A helical minibinder on an ankyrin repeat protein

The surface covered by the binder is a patch of helices and adjoining loops on an ankyrin repeat protein from Triparma, where aromatic and aliphatic side chains lie among charged ones. All structures and binding effects described here come from computation, and none from measurement.

Target sequence: MYSYITSISPYKHLKGNKRQGKTPLHYAARYGRLEMCEFLKEQFGKVKSNDGTTAVMMACFGGSVECAECLWYDGCLDETNDYGCSLLHFAGLSKDVSIVRWLDSRPNVDWCKRQKGGHSSIDKAAIQGWREGIEVMWKGEEIDLTKTWKGGEEGRKWLVEKGLIVDDKDKDDKR

Starting binder, 80 residues: MEEEAIKKLEELYKEFEENPGKIFEVLDGFVKILKKNGSKKVAEKAVELLAKMIEVVEDDEESLVAAKALYEKAKKLAAQ

In silico complex, binder last:
């Protein structure tokens, strides 16, 4: 059972899905439901989940440029949840290049800022094995993705070529 | 056309009946239809179907709040 609506639980005693504190707007944003985002934003636009996640962060996670633009407000770029994740970290997890390109075109975007666990947005893309996202975010900074890259061999070749991953062949040079 | 819009609302409602977990997708479709073809008759059909959905999702606060908000908008359109 994975749908909240399919529950046969007694109504009136339920508070909805409060386990994570997400509002209807968080879900509309996560799933790219623009019409609902526009409709719900007046009531829920700045309401945070239990861990401080905003609906615009969820729009970036879902890869919906339309929803991110709809929900955008002054200062949202600088907000972080309880883990130190900004909307840029959520975009790094999206595997949707359109949201990353859209954000990249905006002022004051810093893909290298680290959340509390030490990960930048670029590290999040590496964890997703997402070379295309890294290509947009990375501007030539010295970054070591060896431990965070979870992608395939093709992406690894490009990353080694750019100096983002230590090649196994370089390990053998110690002899 | 009103007839086409009403048919689309009914099709979305059928999707909800088969899987109430699709409610946000269904509500999104209702909003889209009402923005495009928000005539009195289309709004009246939306009010009817939303009322039924509200009864089904009464135990899910987030779905209920979203469905009720759209229901009130549809009622205003139906009163034009």
């Amino acid at each position: 059972m994975y749908s909240y609506i399919t529950s046969i639980s007694p109504y009136k005693h339920l508070k909805g899905n409060k386990r994570q504190g997400k509002t209807p707007l968080h879900y509309a944003a996560r799933y790219g439901r623009l019409e609902m985002c526009e409709f719900l934003k007046e009531q829920f636009g700045k309401v945070k989940s239990n861990d401080g996640t905003t609906a615009v962060m969820m729009a970036c996670f879902g890869g919906s440029v339309e929803c991110a633009e709809c929900l955008w407000y002054d200062g949202c770029l600088d907000e972080t949840n309880d883990y130190g994740c900004s909307l840029l970290h959520f975009a790094g997890l999206s595997k949707d290049v359109s949201i990353v390109r859209w954000l990249d075109s905006r002022p004051n975007v810093d893909w290298c800022k680290r959340q509390k666990g030490g990960h930048s947005s670029i590290d999040k893309a590496a964890i997703q094995g997402w070379r295309e996202g890294i290509e947009v975010m990375w501007k030539g900074e010295e970054i070591d993705l060896t431990k965070t890259w979870k992608g395939g061999e093709e992406g690894r070749k490009w990353l080694v070529e750019k100096g983002l991953i230590v090649d196994d062949k370089d390990k053998d040079d110690k002899r | 056309m009103e007839e086409e819009a009403i048919k689309k609302l009914e099709e979305l409602y059928k999707e909800f009946e088969e899987n109430p977990g699709k409610i946000f997708e269904v509500l999104d479709g209702f909003v889209k239809i009402l923005k495009k073809n928000g005539s009195k008759k289309v709004a009246e059909k939306a009010v009817e179907l939303l009322a039924k959905m509200i009864e089904v999702v009464e135990d899910d606060e987030e779905s209920l709040v979203a469905a009720k908000a759209l229901y009130e908008k549809a009622k205003k359109l139906a009163a034009q």

The binder initially lays its second helix against the target's Arg33, Glu35, Met36 and Glu38, while its fourth helix reaches the target's Lys18, Tyr27 and Phe39. Each step makes one mutation in the template, the best design so far, and is judged against it.

Step 1. With the mutation Leu27 to Asn in the binder's second helix, predicted engagement with the target fades. Leucine packs against the target's Met36, whereas the asparagine variant has no reliably modelled binding position. A polar amide may be costly beside methionine, which offers little to replace its hydrogen bonds with water. Leu27 stays.

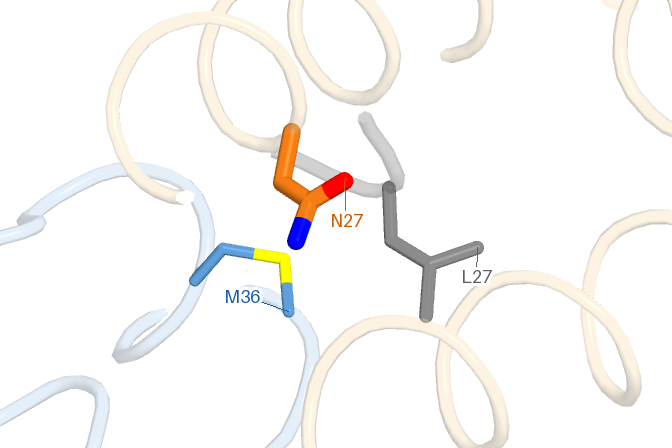
Leu27 to Asn beside the target's Met36, with the old side chain gray, the new one orange and target residues blue. The close-ups each come from a single predicted structure, whose polar contacts are dashed; the discussion ignores those that don't recur across predictions.

Step 2. If the binder takes on Phe24 to Met, also in the second helix, its engagement is expected to be impaired. The phenylalanine has no consistent target contact at this stage, yet the methionine variant cannot be docked with confidence. No lost contact accounts for this, though a rigid ring may shape the binding face in a way a flexible chain cannot. The mutation is dropped.

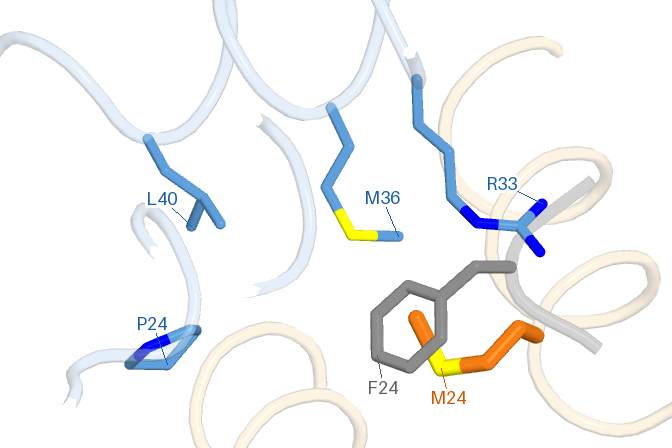
Phe24 to Met, with the target's Pro24, Arg33, Met36 and Leu40.

Step 3. Swapped into the template, Ala69 to Leu in the fourth helix greatly boosts predicted binding. Alanine only grazes the target's Phe39. Leucine packs against both Phe39 and Phe44, and the binder settles into a new position. The larger aliphatic side chain probably fills space beside the two rings and shields them from water. This variant becomes the template.

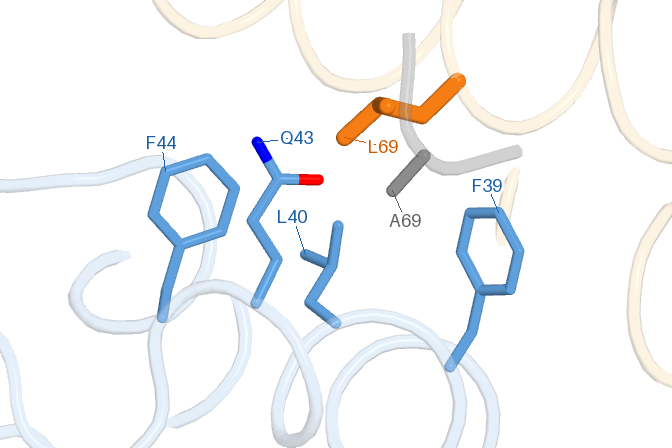
Ala69 to Leu, with the target's Phe39, Leu40, Gln43 and Phe44.

Step 4. The Asp28 to Gln mutant, altered in the second helix, should bind less avidly than the template, according to the prediction. Aspartate lies against the target's Arg33, Glu35 and Met36 and hydrogen-bonds to the backbone of the latter two. Glutamine keeps these neighbors and the Met36 bond, but bonds to the side chain of Glu35 in place of its backbone.

Elsewhere, the binder's Lys35 loses its salt bridge to Glu35, its Phe24 trades the target's Tyr27 for Met36, and its Glu62 picks up the target's Pro24. A short carboxylate appears to fit this stretch of backbone better than a longer, neutral amide. Asp28 is retained.

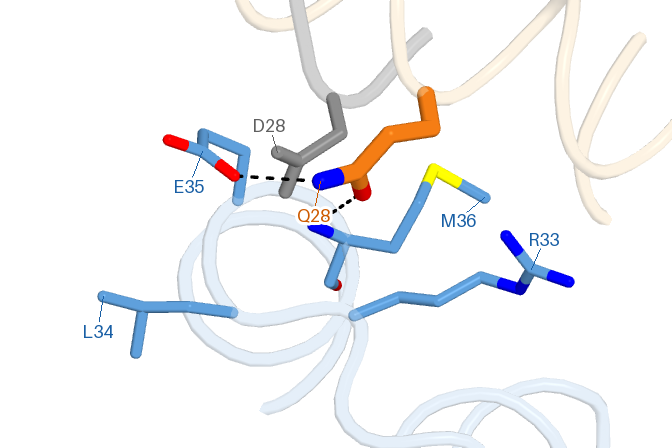
Asp28 to Gln, with the target's Arg33, Leu34, Glu35 and Met36.

Step 5. The Leu70 to Met variant, changed in the fourth helix, likely engages the target more weakly in the model. Leucine rests on the target's Phe39. Methionine reaches both Phe39 and Met36, the binder shifts, and its Phe24 also meets Met36. The added contacts do not explain the decline, but branched leucine may hold the helix in a better position than flexible methionine does. The template is unchanged.

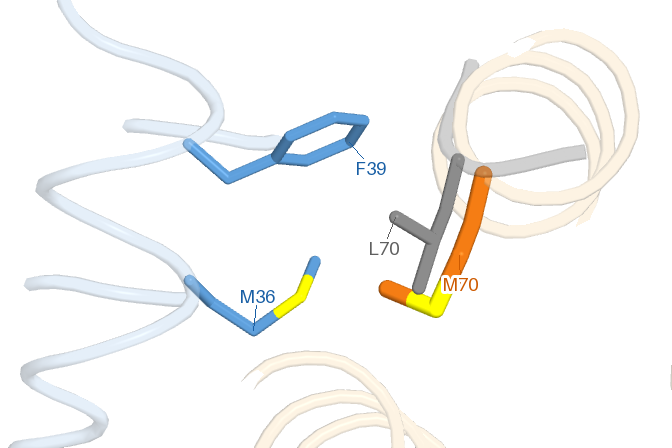
Leu70 to Met beside the target's Met36 and Phe39.

Step 6. If the fourth helix takes on Glu61 to Asp, engagement is predicted to be roughly preserved. In the current template the glutamate merely brushes the target's Pro10, and the shorter aspartate has no lasting contact. Although the binder moves, the charge is conserved and there seems to be little to lose. Glu61 remains.

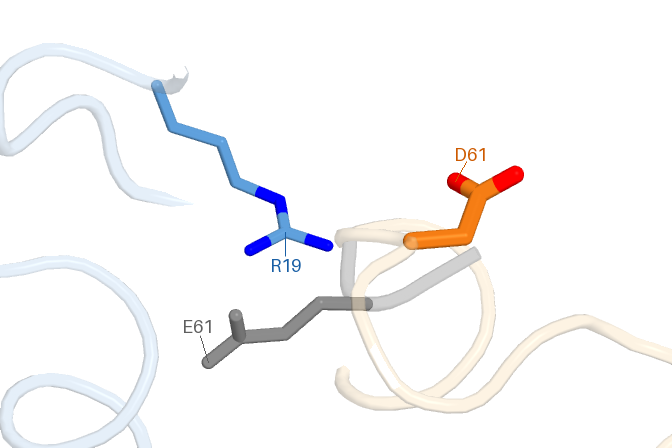
Glu61 to Asp near the target's Arg19, with the old binder superposed on the new pose.

Step 7. Placed in the template, Asp28 to Ile severely impairs computed binding. No dependable arrangement of the complex emerges. Isoleucine's side chain cannot reproduce the aspartate's hydrogen bonds to the backbone of the target's Glu35 and Met36, and its branched hydrocarbon may cover those polar groups without satisfying them. This would explain why it fares worse than glutamine, which keeps one of the bonds. Asp28 stays.

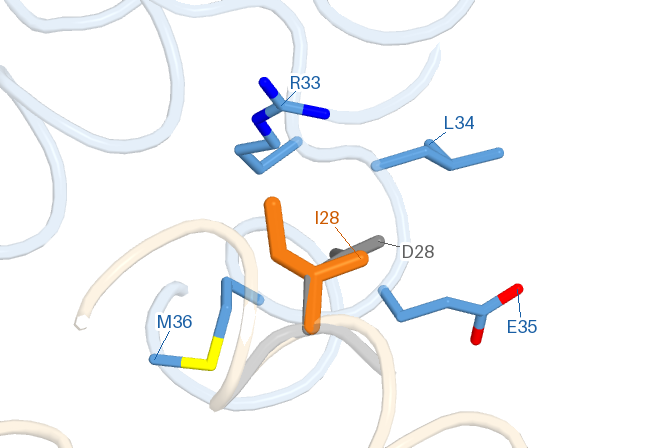
Asp28 to Ile, laid onto the earlier design's pose, with the target's Arg33, Leu34, Glu35 and Met36.

Step 8. The Leu69 to Gln mutant is expected to bind far less avidly than the template. Leucine's packing on the target's Phe39 and Phe44 gives way to a complex whose geometry is uncertain. Glutamine is of similar size but ends in a polar amide, which suggests that this site needs nonpolar character as well as bulk. Leu69 is kept.

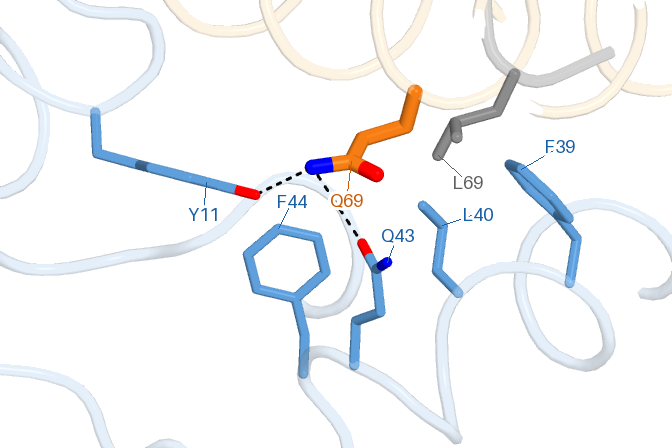
Leu69 to Gln, with the target's Tyr11, Phe39, Leu40, Gln43 and Phe44.

Step 9. With Glu62 to Asp in the fourth helix, the binder's predicted engagement weakens. Both acids pack on the target's Tyr27, and aspartate adds a salt bridge to the target's Arg19, so the contacts alone do not predict a loss. An exposed ion pair often contributes little, and the shorter side chain may hold its charge uncomfortably near the aromatic ring. The mutation is not carried forward.

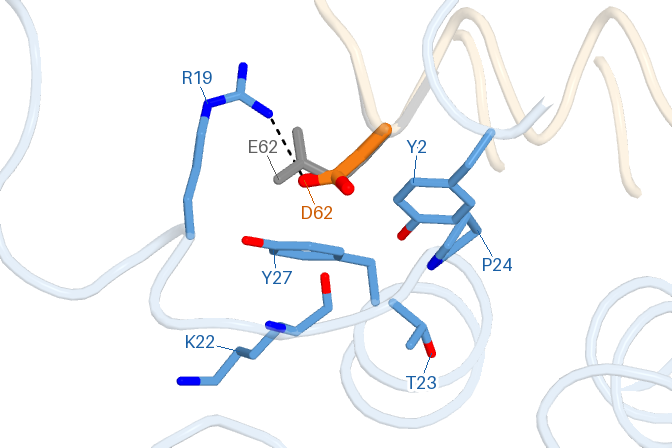
Glu62 to Asp, with the target's Arg19, Lys22, Pro24 and Tyr27 and the old binder superposed on the new pose.

Step 10. If the binder takes on Phe24 to Tyr, its modelled engagement is greatly enhanced. In this template the phenylalanine packs on the target's Pro24, Tyr27 and Ala28. Tyrosine keeps these contacts and extends to the target's Tyr31 and Met36, while the binder's Ala66 comes to rest on Pro24. No hydrogen bond is evident for the new hydroxyl, so the gain plausibly comes from a longer aromatic side chain fitting the site more fully. This variant is the new template.

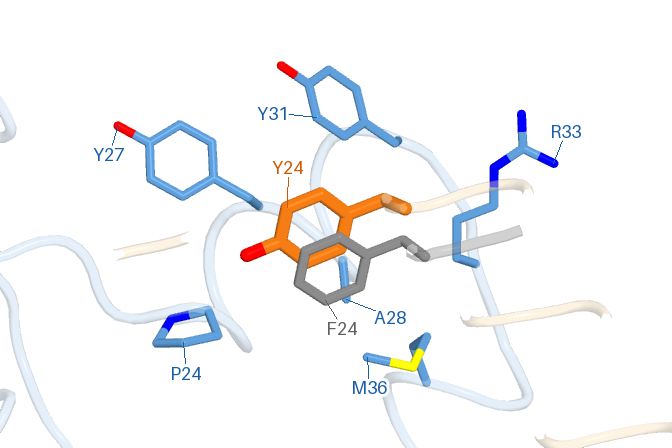
Phe24 to Tyr, with the target's Pro24, Tyr27, Ala28, Tyr31 and Met36.

Step 11. Introduced into the template, Glu62 to Ala improves predicted binding. Glutamate at this point lies against the target's Arg19 and Tyr27. Alanine keeps Tyr27, gives up Arg19 and meets the target's loop at Gly16 as the binder repositions. Taken with the aspartate result, this suggests that an uncharged side chain suits the spot better than an acid, despite the nearby arginine. Ala62 joins the template.

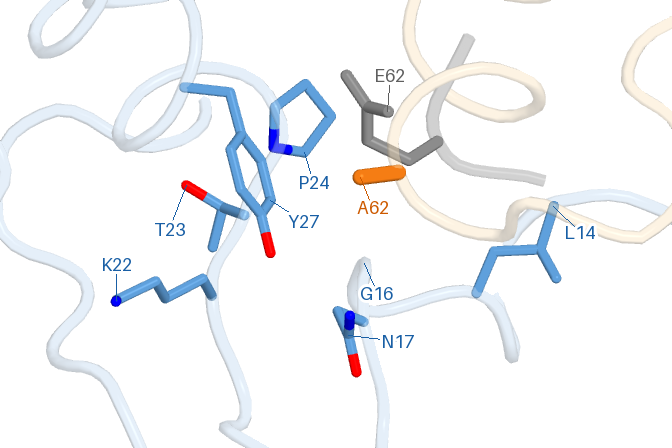
Glu62 to Ala, with the target's Leu14, Gly16, Pro24 and Tyr27.

Step 12. The Lys73 to Tyr mutant, altered in the fourth helix, is predicted to bind much less avidly than the template. Lysine packs on the target's Phe39, presumably through its long hydrocarbon stem. Tyrosine finds no steady partner, and the binder is displaced. A rigid ring may be unable to follow the path of the flexible lysine, which stays.

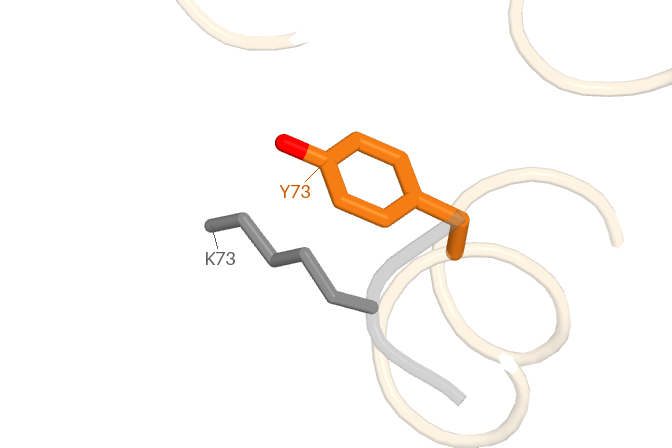
Lys73 to Tyr, with the old binder superposed on the new pose and no target residue close enough to draw.

Step 13. The Leu27 to Gly variant's computed engagement remains about steady. Contact with the target's Met36 dwindles to a light touch, but the binder's Leu70 now packs on Met36, its Asp28 bonds to the backbone of the target's Leu34, and its Ala62 meets the target's Pro24. These gains may offset the loss. Asparagine's earlier penalty may therefore reflect its polar group more than the missing leucine, although the templates differ. With no clear gain, Leu27 stays.

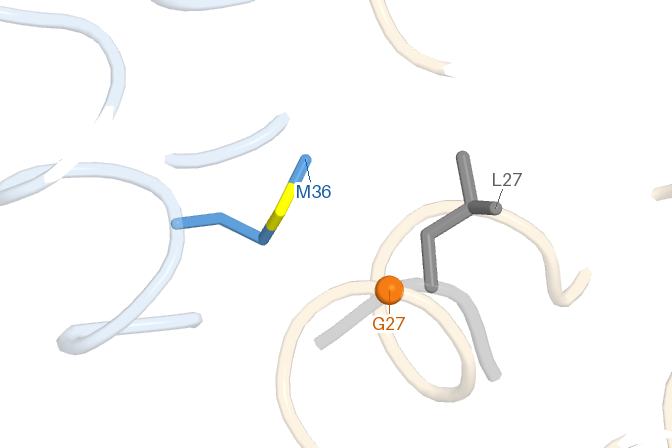
Leu27 to Gly beside the target's Met36.

Step 14. If the fourth helix takes on Lys68 to Arg, engagement is expected to be largely preserved. Lysine lies against the target's Tyr11, while arginine makes no persistent contact, and the binder's Ala62 gains a contact with the target's Pro24. The Tyr11 contact thus appears dispensable here. The template keeps Lys68.

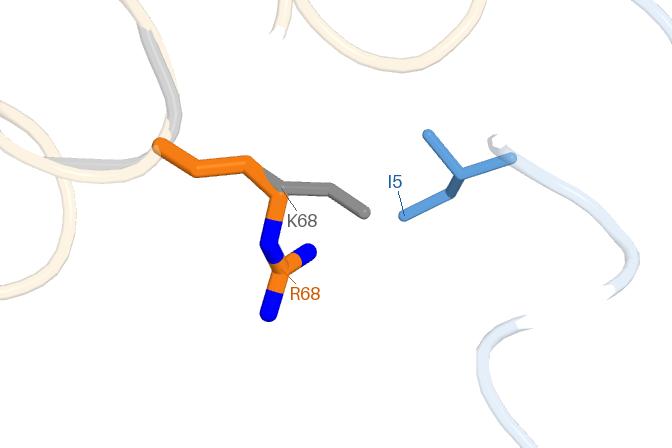
Lys68 to Arg near the target's Ile5, with the old binder superposed on the new pose.

Step 15. Swapped into the template, Leu69 to His impairs modelled binding. Leucine now packs on the target's Phe39, Gln43 and Phe44. Histidine keeps Phe39 and Gln43 but exchanges Phe44 for Leu40, and the shifted binder forms a salt bridge from its Asp60 to the target's Arg19. That bridge does not make up the difference, probably because a flat, polar ring complements the site less well than leucine. The mutation is set aside.

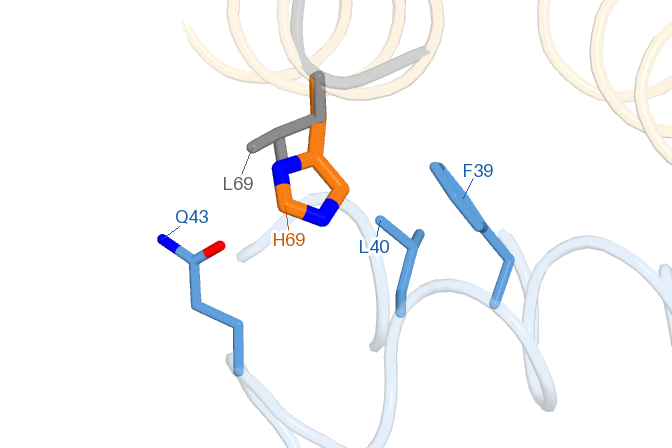
Leu69 to His, with the target's Phe39, Leu40 and Gln43 and the old binder superposed on the new pose.

Step 16. The Ala62 to Val mutant should bind about as the template does, by prediction. Alanine touches the target's Gly16 and Tyr27, whereas valine, with the binder repositioned, touches Lys18, Pro24 and Tyr27. Either small nonpolar residue seems acceptable, and the extra bulk brings no net benefit. Ala62 is retained.

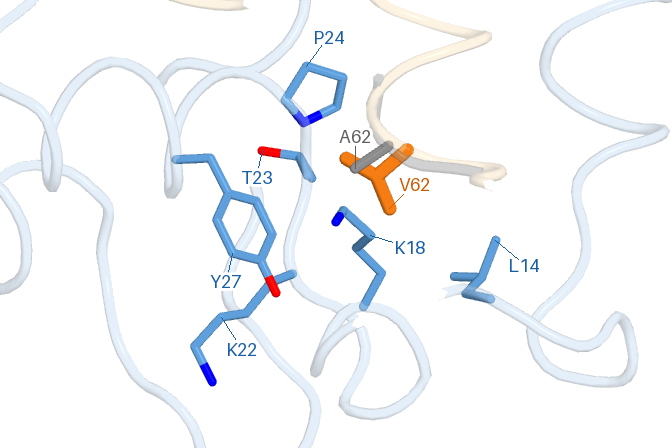
Ala62 to Val, with the target's Leu14, Lys18, Pro24 and Tyr27 and the old binder superposed on the new pose.

Step 17. With Glu72 to Gly in the fourth helix, predicted engagement holds nearly steady. Glutamate rests on the target's Tyr11; glycine loses that contact, and the binder shifts. As in step 14, packing on Tyr11 from this helix seems to add little. Glu72 remains.

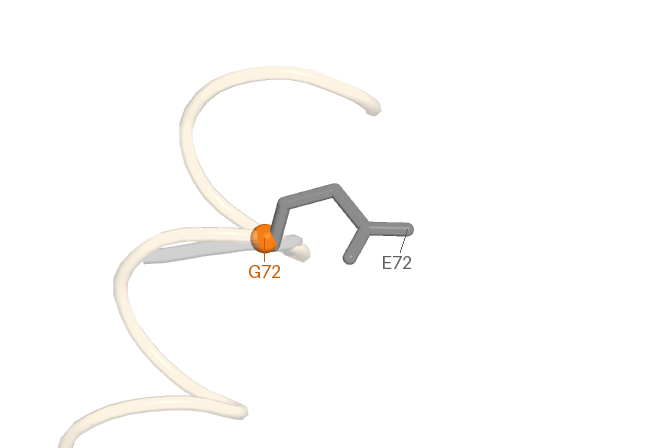
Glu72 to Gly, with the old binder superposed on the new pose and no target residue close enough to draw.

The best design overall is the template from step 11, carrying Phe24 to Tyr, Glu62 to Ala and Ala69 to Leu. It is predicted to bind far better than the starting binder, and its interface is modelled with confidence.

Final sequence: MEEEAIKKLEELYKEFEENPGKIYEVLDGFVKILKKNGSKKVAEKAVELLAKMIEVVEDDEASLVAAKLLYEKAKKLAAQ

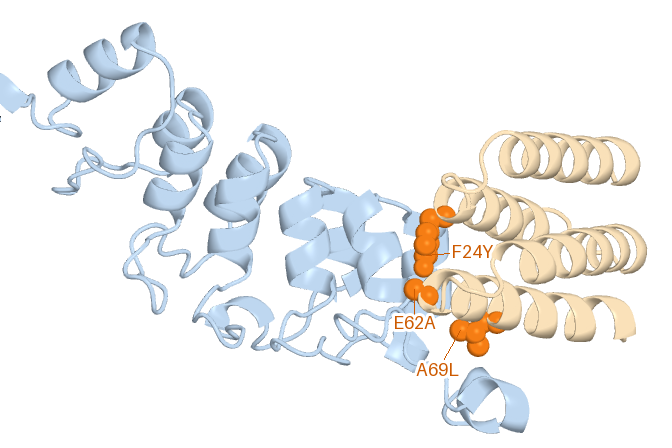
The whole final complex, with the target pale blue, the binder pale orange and the side chains that differ from the start as orange spheres.

For this target, the predictions favor two well-fitted packing residues and one precise polar contact. Binder position 69 is best served by leucine against the target's Phe39, Gln43 and Phe44, with alanine apparently too small and glutamine and histidine too polar. Position 24 favors an aromatic ring, tyrosine above phenylalanine, against the target's Pro24, Tyr27, Ala28 and Tyr31. Position 28 favors aspartate, bonded to the backbone of the target's Glu35 and Met36, over a longer amide or a hydrocarbon.

Around these, the predictions favor a small nonpolar residue at binder position 62, beside the target's Tyr27, and the original Leu70 and Lys73 on the target's Phe39. The binder's Glu25 and Lys35 form salt bridges with the target's Arg33 and its Glu35 and Glu38, respectively, but their worth is untested. Positions 61, 68 and 72 tolerate the changes tried, and position 27 accepts glycine. The predictions argue against methionine at 24 or 70, asparagine at 27, an acid at 62 and tyrosine at 73, and against assuming that an added contact or salt bridge means tighter binding.